The target is a DUF4258 domain-containing protein: MITIEQLKALNQLGNIAITEHARIRLYERNINVDDIINGIDTGEIIKQYEDDKPLPSCLILGFSVNSQYIHIVVSFDTDFIYLITAYFPDPDIWENDFKTRKGS

The starting antibody Fv, with heavy (HC) and light (LC) chains each numbered sequentially: VH: QVELVQSGAEVKKPGESLKISCKGSGYNINYAKIGWVRQAPGKGLEWMGEILAYYNEIEYSPSFQGQVTISADKSISTAYLQWSSLKASDTAMYYCARSYPPDPYFDYWGQGTLVTVSS VL: DIALTQPASVSGSPGQSITISCTGTSSDPGGFRSVSWYQQHPGKAPKLMIYEVSKRPSGVSNRFSGSKSGNTASLTISGLQAEDEADYYCSSYEWFTGITVFGGGTKLTVL

Backbone model:
């Protein structure tokens, strides 16, 4: 089980690993690493993916540098936070708290 | 209500081109992924690839990379699968299916488009 | 590289419970994401029955349940009925490649 405190302890530019696939997706979505850092610093974990491999992952709800809700999916080890994906959640899909999917 | 409506059955000859469609309604297609799934006669489901139309982000299965083109027209909520040169082995049922990031499972499916390629 | 192996067929009598397995190659049937299960009747599109290993969409009978142990996911159908006769597919997703994989499918026959 991942805790937000574990993520915040690693939450610096030098400790965030981003694959080329993820970097391209972030660029297409106009999301930069400052949004990721701020999203983790302001965020809470809203879902655990304990069965994910090679490492467990989690979904974070936080705020971008522009104070917009952002969803961030990460895993981590002792040295790095691994950015899997990030996006701005669609208000047509998510309840007003952006934690609960409509129709769930 | 969410629906995915696919274009009608096609009968083609080897070497011909084809573009089939998947039109969505009842949701905002731009925020969903539309995947394409092939099922050859009597065989199982094969994921071909997917598109997230909002960002024009496309993923292909390694088995289908370079074999087909996946695209979307956001203005009419439609995703497409196309071949530049059909082969007899392309004879199959083709489904589109919706998933919502970050969740990869397909909650709604189109009715399928049967493509028959024969001489 | 992820492959999902299912038995080709299973059978059961009305009222019984049956289980269909889905085993990942080497170490993980779930990839980076939870396993989902789809039912397909002849000539029909697949239908989502189970997502995130064990959750049911609205409208899916509680006779369908899912579980995971190690690198094997299982779909269990209790109180077997004739309309359960169909093909069943498991599926999983790998985050770092963006690839979805389906299992080979299992034909359920209700005797």

All structures and binding outcomes here are computed predictions, not assay results.

## Step 1: LC 52

What does LC E52Y do in CDR-L2? It is expected to hurt. The glutamate forms a salt bridge with target K47, which neutral tyrosine cannot replace. That loss is a plausible cause, though the variant cannot be placed reliably on the target.

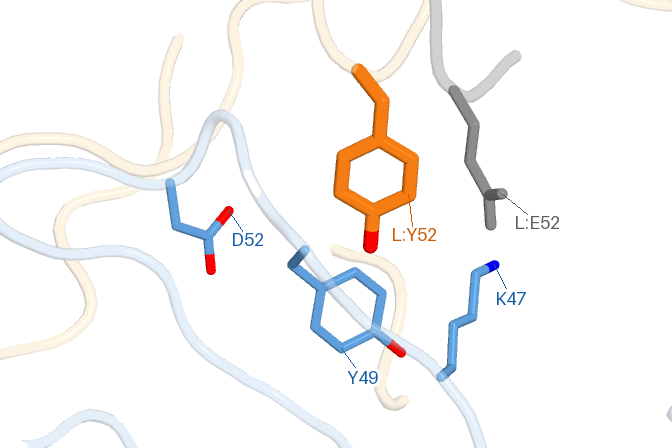
LC E52Y near target K47, Y49 and D52, with the old side chain gray, the new one orange and target residues blue. The close-ups each come from a single predicted structure, whose polar contacts are dashed; only those that persist from model to model count as bonds in the text.

## Step 2: HC 59 and LC 95

How does HC E59Y + LC W95R fare? The pair is expected to hurt. In the parent, HC E59 bonds to target H21 and R25, while LC W95 rests on target V73 and I84. The new pose is uncertain, but removing an acid or putting charge against hydrophobic residues could each be costly.

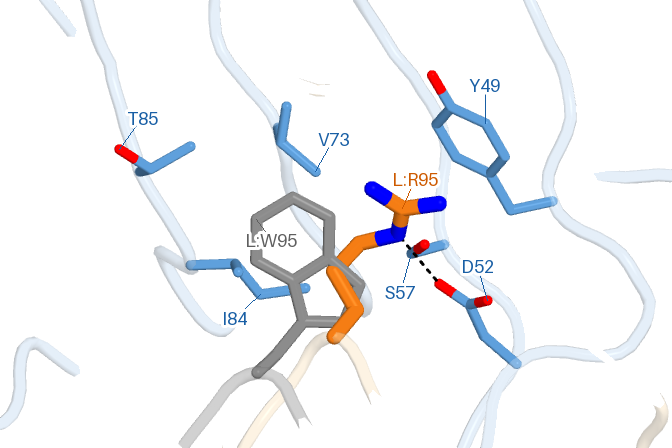
LC W95R with target D52, V73 and I84.

## Step 3: HC 103 and LC 32

And HC D103I + LC F32D? This is expected to hurt badly, and no dependable pose emerges. Isoleucine cannot keep the salt bridges from HC D103, in CDR-H3, to target K47 and R101. LC F32 only brushes target D52, K53 and P54, though an acid there might repel D52.

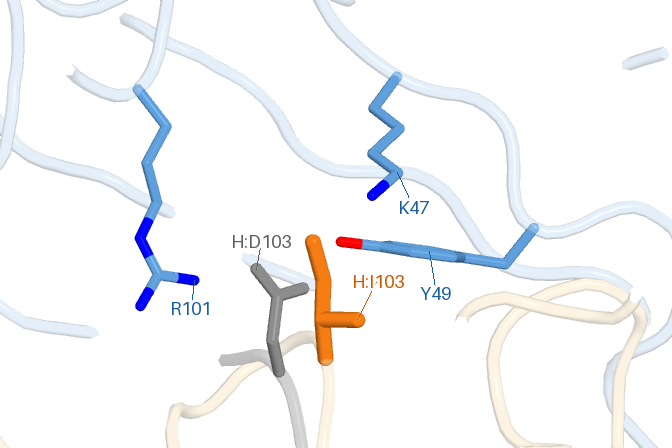
HC D103I laid onto the parent's pose, with target K47, Y49 and R101.

## Step 4: HC 103 and LC 33

What about HC D103Y + LC R33L? These changes are expected to hurt greatly. The same two salt bridges lose their acid, and the arginine lying against target Y49 is replaced. The pose is unresolved, but the shared loss of HC D103 makes it a suspect.

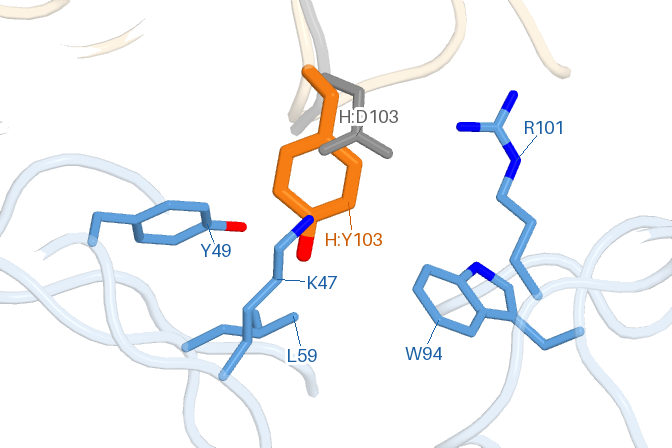
HC D103Y laid onto the parent's pose, with target K47, Y49 and R101.

## Step 5: LC 33 and LC 100

Where does LC R33Y + LC T100V lead? It is expected to hurt. LC R33, in CDR-L1, meets target Y49, whereas LC T100 has no lasting contact. Losing the arginine may matter more, but with two changes and no trustworthy structure, that remains a guess.

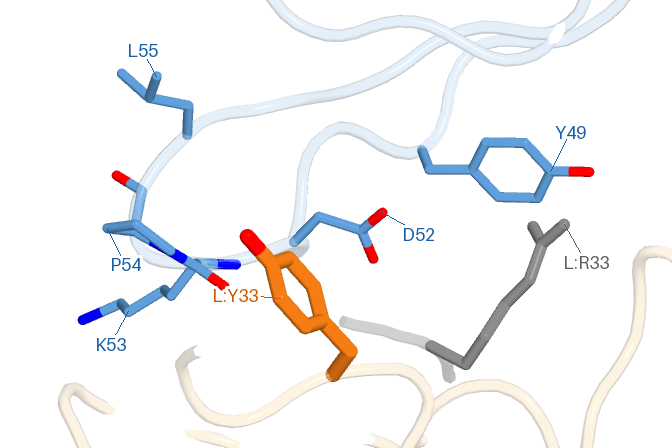
LC R33Y with target Y49, D52 and K53.

## Step 6: HC 55 and LC 33

What follows from HC Y55W + LC R33A? Together they are expected to hurt, leaving the pose in doubt. Tryptophan adds bulk where HC Y55 leans on target R29, and alanine is probably too short to reach target Y49.

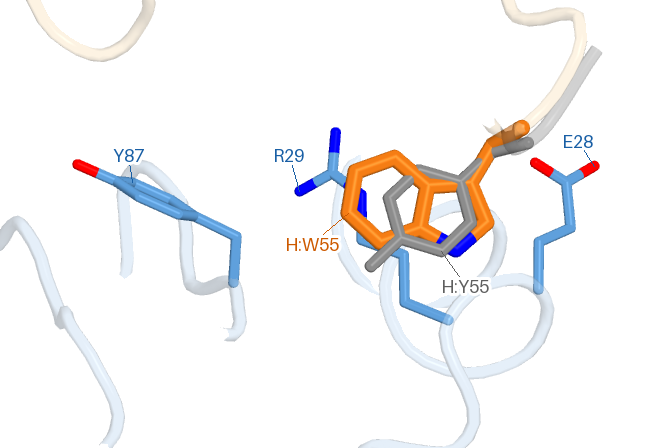
HC Y55W with target E28, R29 and Y87.

## Step 7: LC 31 and LC 34

How does CDR-L1 take LC G31N + LC S34K? The pair is expected to hurt severely. The original glycine and serine only graze target K53 and D52, respectively. Larger residues might crowd the loop, but without a reliable new pose, these faint contacts do not explain the result.

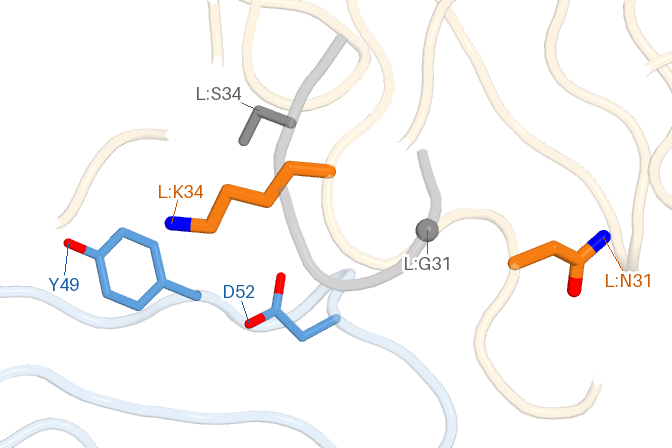
LC G31N + LC S34K with target Y49 and D52.

## Step 8: LC 95

With the starting design still the parent, what does LC W95Y do? It is expected to help, and is carried forward. Tryptophan lay against target V73 and I84. Tyrosine keeps I84, meets the target loop at D52, K53 and P54, and hydrogen-bonds to target S75 and the L55 backbone. A ring with a hydroxyl seems to suit this partly polar site.

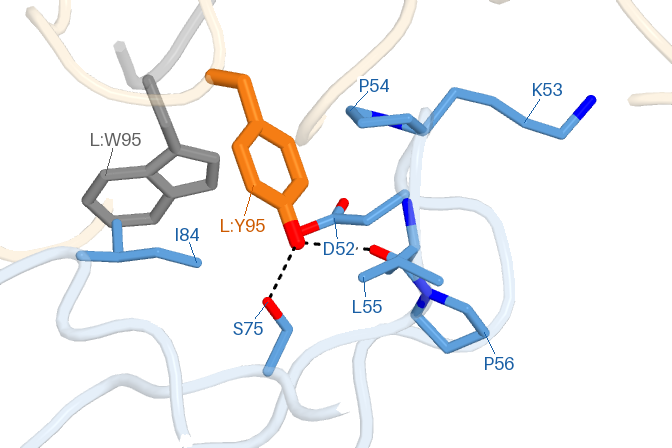
LC W95Y with target D52, K53, P54, L55, S75 and I84.

## Step 9: HC 59 and LC 52

What comes of HC E59Q + LC E52W? It is expected to hurt considerably. The two glutamates pair with target R25 and K47, respectively, and neither replacement is charged. Losing both bridges is a likely reason, although the new geometry is unclear.

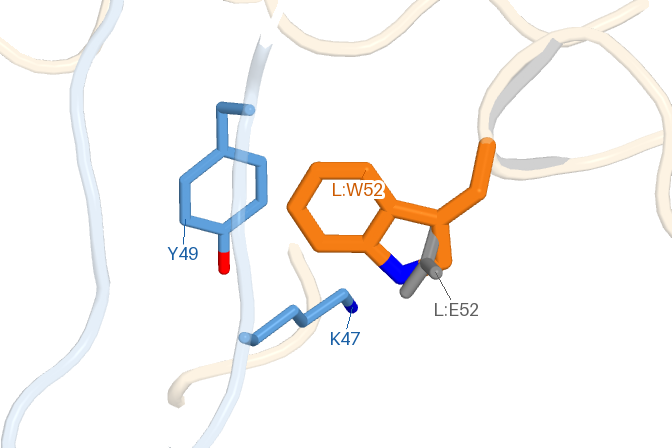
LC E52W laid onto the parent's pose, with target K47 and Y49.

## Step 10: HC 55 and LC 32

Which way does HC Y55S + LC F32R go? It is expected to hurt. LC R32 gains packing and a backbone hydrogen bond with target K53, but HC S55 gives up target R29. Nearby HC E57 also loses its bridge to target R25 and some packing, suggesting that the tyrosine supports this part of CDR-H2.

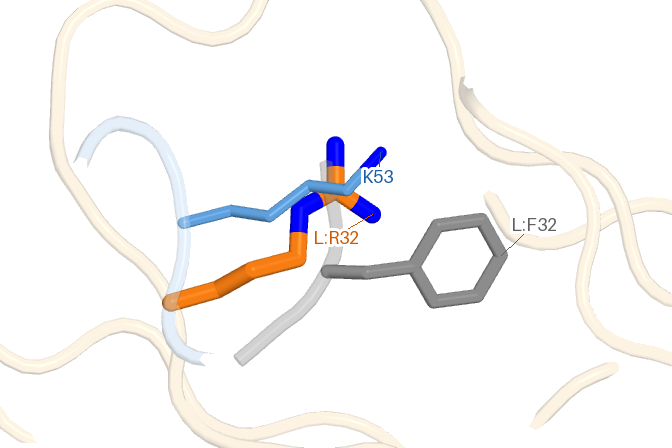
LC F32R beside target K53, with the parent laid onto the new pose.

## Step 11: LC 55

Does LC K55Y help or hurt? It is expected to hurt. The change removes a positive charge near target K47, but tyrosine finds no steady partner. Some packing shifts elsewhere, and LC Y95 loses its bond to target S75. Such losses may outweigh any relief from repulsion.

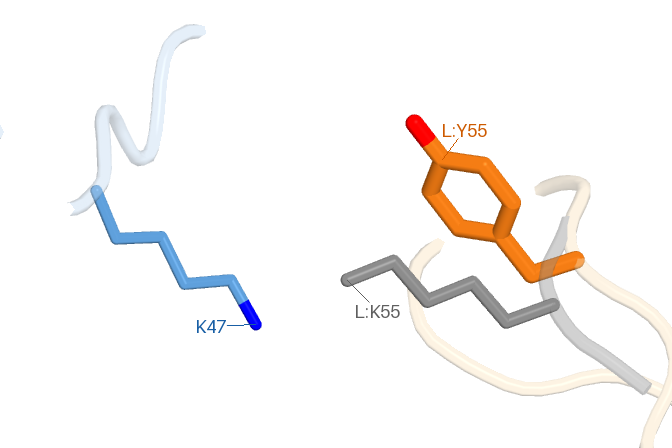
LC K55Y with target K47.

## Step 12: LC 95

What happens with LC Y95S? Serine is expected to hurt. It hydrogen-bonds to target D52 but loses tyrosine's other bonds and its packing against the target loop and I84. A hydroxyl alone is apparently insufficient without the ring's reach and surface.

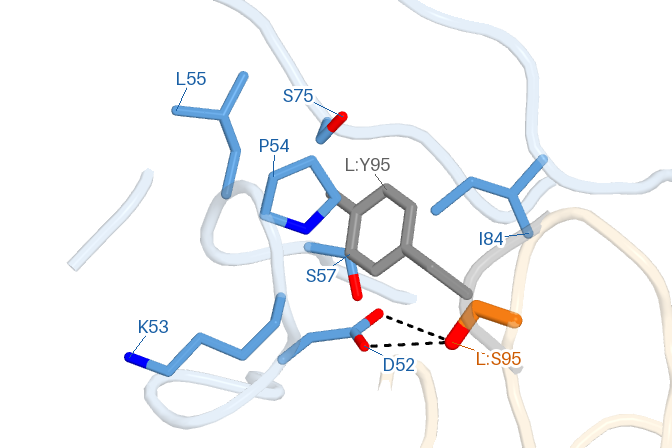
LC Y95S with target D52, K53, P54, S75 and I84.

## Step 13: HC 103

How about HC D103N? This change is expected to hurt sharply. Aspartate bridges target K47 and R101 and hydrogen-bonds to target Y49. Asparagine is nearly the same size but neutral, and yields no convincing pose. Since nothing else changes, the charge itself appears important.

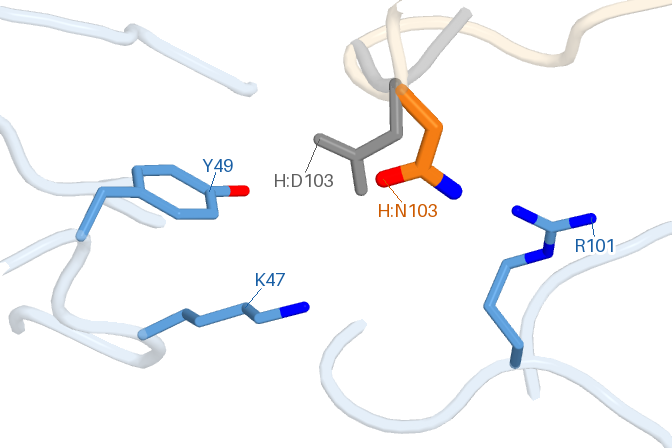
HC D103N with target K47, Y49 and R101.

## Step 14: HC 100 and LC 29

What does HC Y100L + LC P29D bring? It is expected to help, and both changes join the parent. Packing at HC 100 moves from target I93 to R101, while HC Y31 picks up I93 and HC N28 bonds to target D92. LC 29 has no stable contact before or after, but could reshape its loop, so neither change earns sole credit.

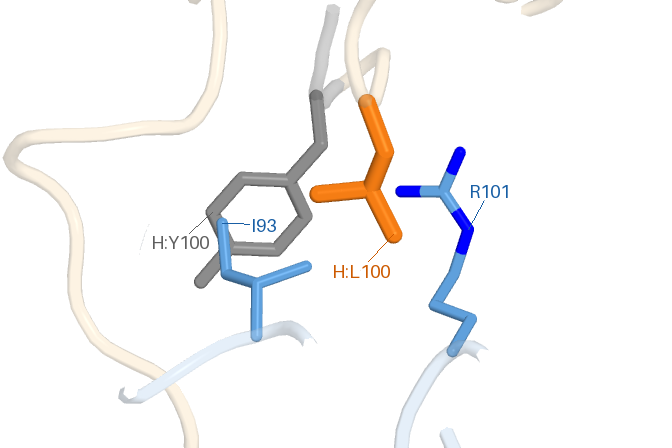
HC Y100L with target I93 and R101.

## Step 15: HC 101 and LC 32

And HC P101L + LC F32H? The pair is expected to help, giving a new parent. HC L101 keeps the backbone hydrogen bond to target R101 and adds another, plus packing, with target Y87. Unlike proline, leucine has a backbone NH to donate. LC H32 retains the backbone bond to target K53, with less packing. The contacts point toward leucine, but its effect is not isolated.

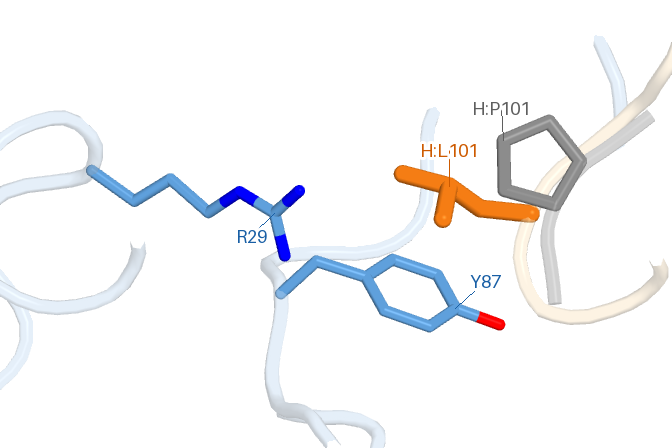
HC P101L with target R29 and Y87.

## Step 16: HC 57 and LC 31

How does HC E57G + LC G31D compare with this parent? It is expected to hurt. Glycine avoids the like charge of target E28 but forfeits packing and salt bridges with target R25 and R29. The firmer contact of LC D31 with target P54 apparently cannot compensate.

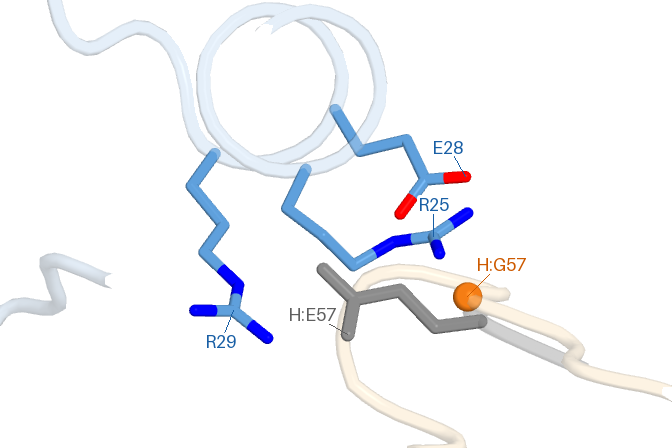
HC E57G with target R25, E28 and R29.

## Step 17: HC 100 and HC 101

What if CDR-H3 receives HC L100F + HC L101F? That is expected to hurt a great deal. The rings still touch target I93, R101 and Y87, and add R29. However, two backbone hydrogen bonds disappear, and HC P102 leaves target V73. The extra bulk may unseat the loop.

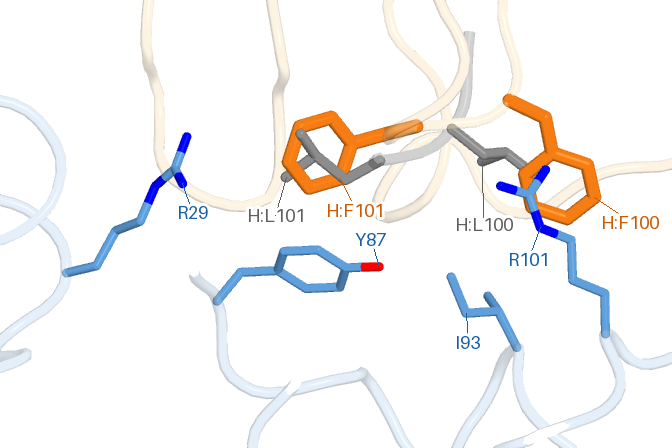
HC L100F + HC L101F with target R29, Y87, I93 and R101.

## Step 18: HC 56 and LC 34

What is the effect of HC N56G + LC S34G? It is expected to make little difference, so the parent stays. Before and after, HC 56 has no persistent contact and LC 34 only skims target D51 and D52, so there is probably little to lose.

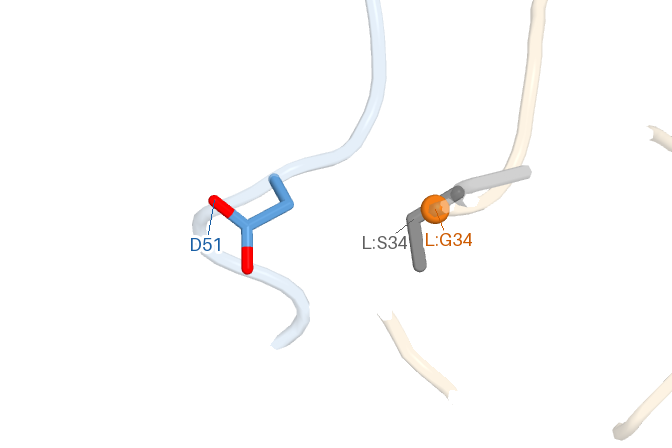
LC S34G with target D51.

## What the predictions favor

The best design carries HC Y100L + HC P101L + LC P29D + LC F32H + LC W95Y and is predicted to bind far better than the start: VH: QVELVQSGAEVKKPGESLKISCKGSGYNINYAKIGWVRQAPGKGLEWMGEILAYYNEIEYSPSFQGQVTISADKSISTAYLQWSSLKASDTAMYYCARSLLPDPYFDYWGQGTLVTVSS VL: DIALTQPASVSGSPGQSITISCTGTSSDDGGHRSVSWYQQHPGKAPKLMIYEVSKRPSGVSNRFSGSKSGNTASLTISGLQAEDEADYYCSSYEYFTGITVFGGGTKLTVL

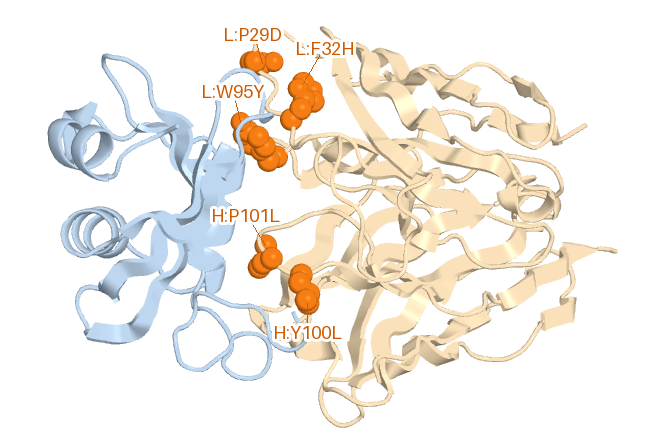
The final complex, with the target pale blue, the binder pale orange and changed side chains as orange spheres.

So what does this target want? The predictions favor acids facing its basic residues: most clearly HC D103 at target K47 and R101, then LC E52 at K47. Paired changes suggest the same for HC E57 and HC E59 along the target helix bearing H21, R25 and R29.

For packing, they favor tyrosine over tryptophan or serine at LC 95, beside target I84, and leucines at HC 100 and HC 101, against target I93, R101 and Y87. HC Y55 and LC R33 also seem worth keeping.

They disfavor neutralizing those acids, putting phenylalanine at both HC 100 and HC 101, and enlarging LC 31 and LC 34 together. Nor is a nearby like charge enough reason to replace a residue, as LC K55 illustrates.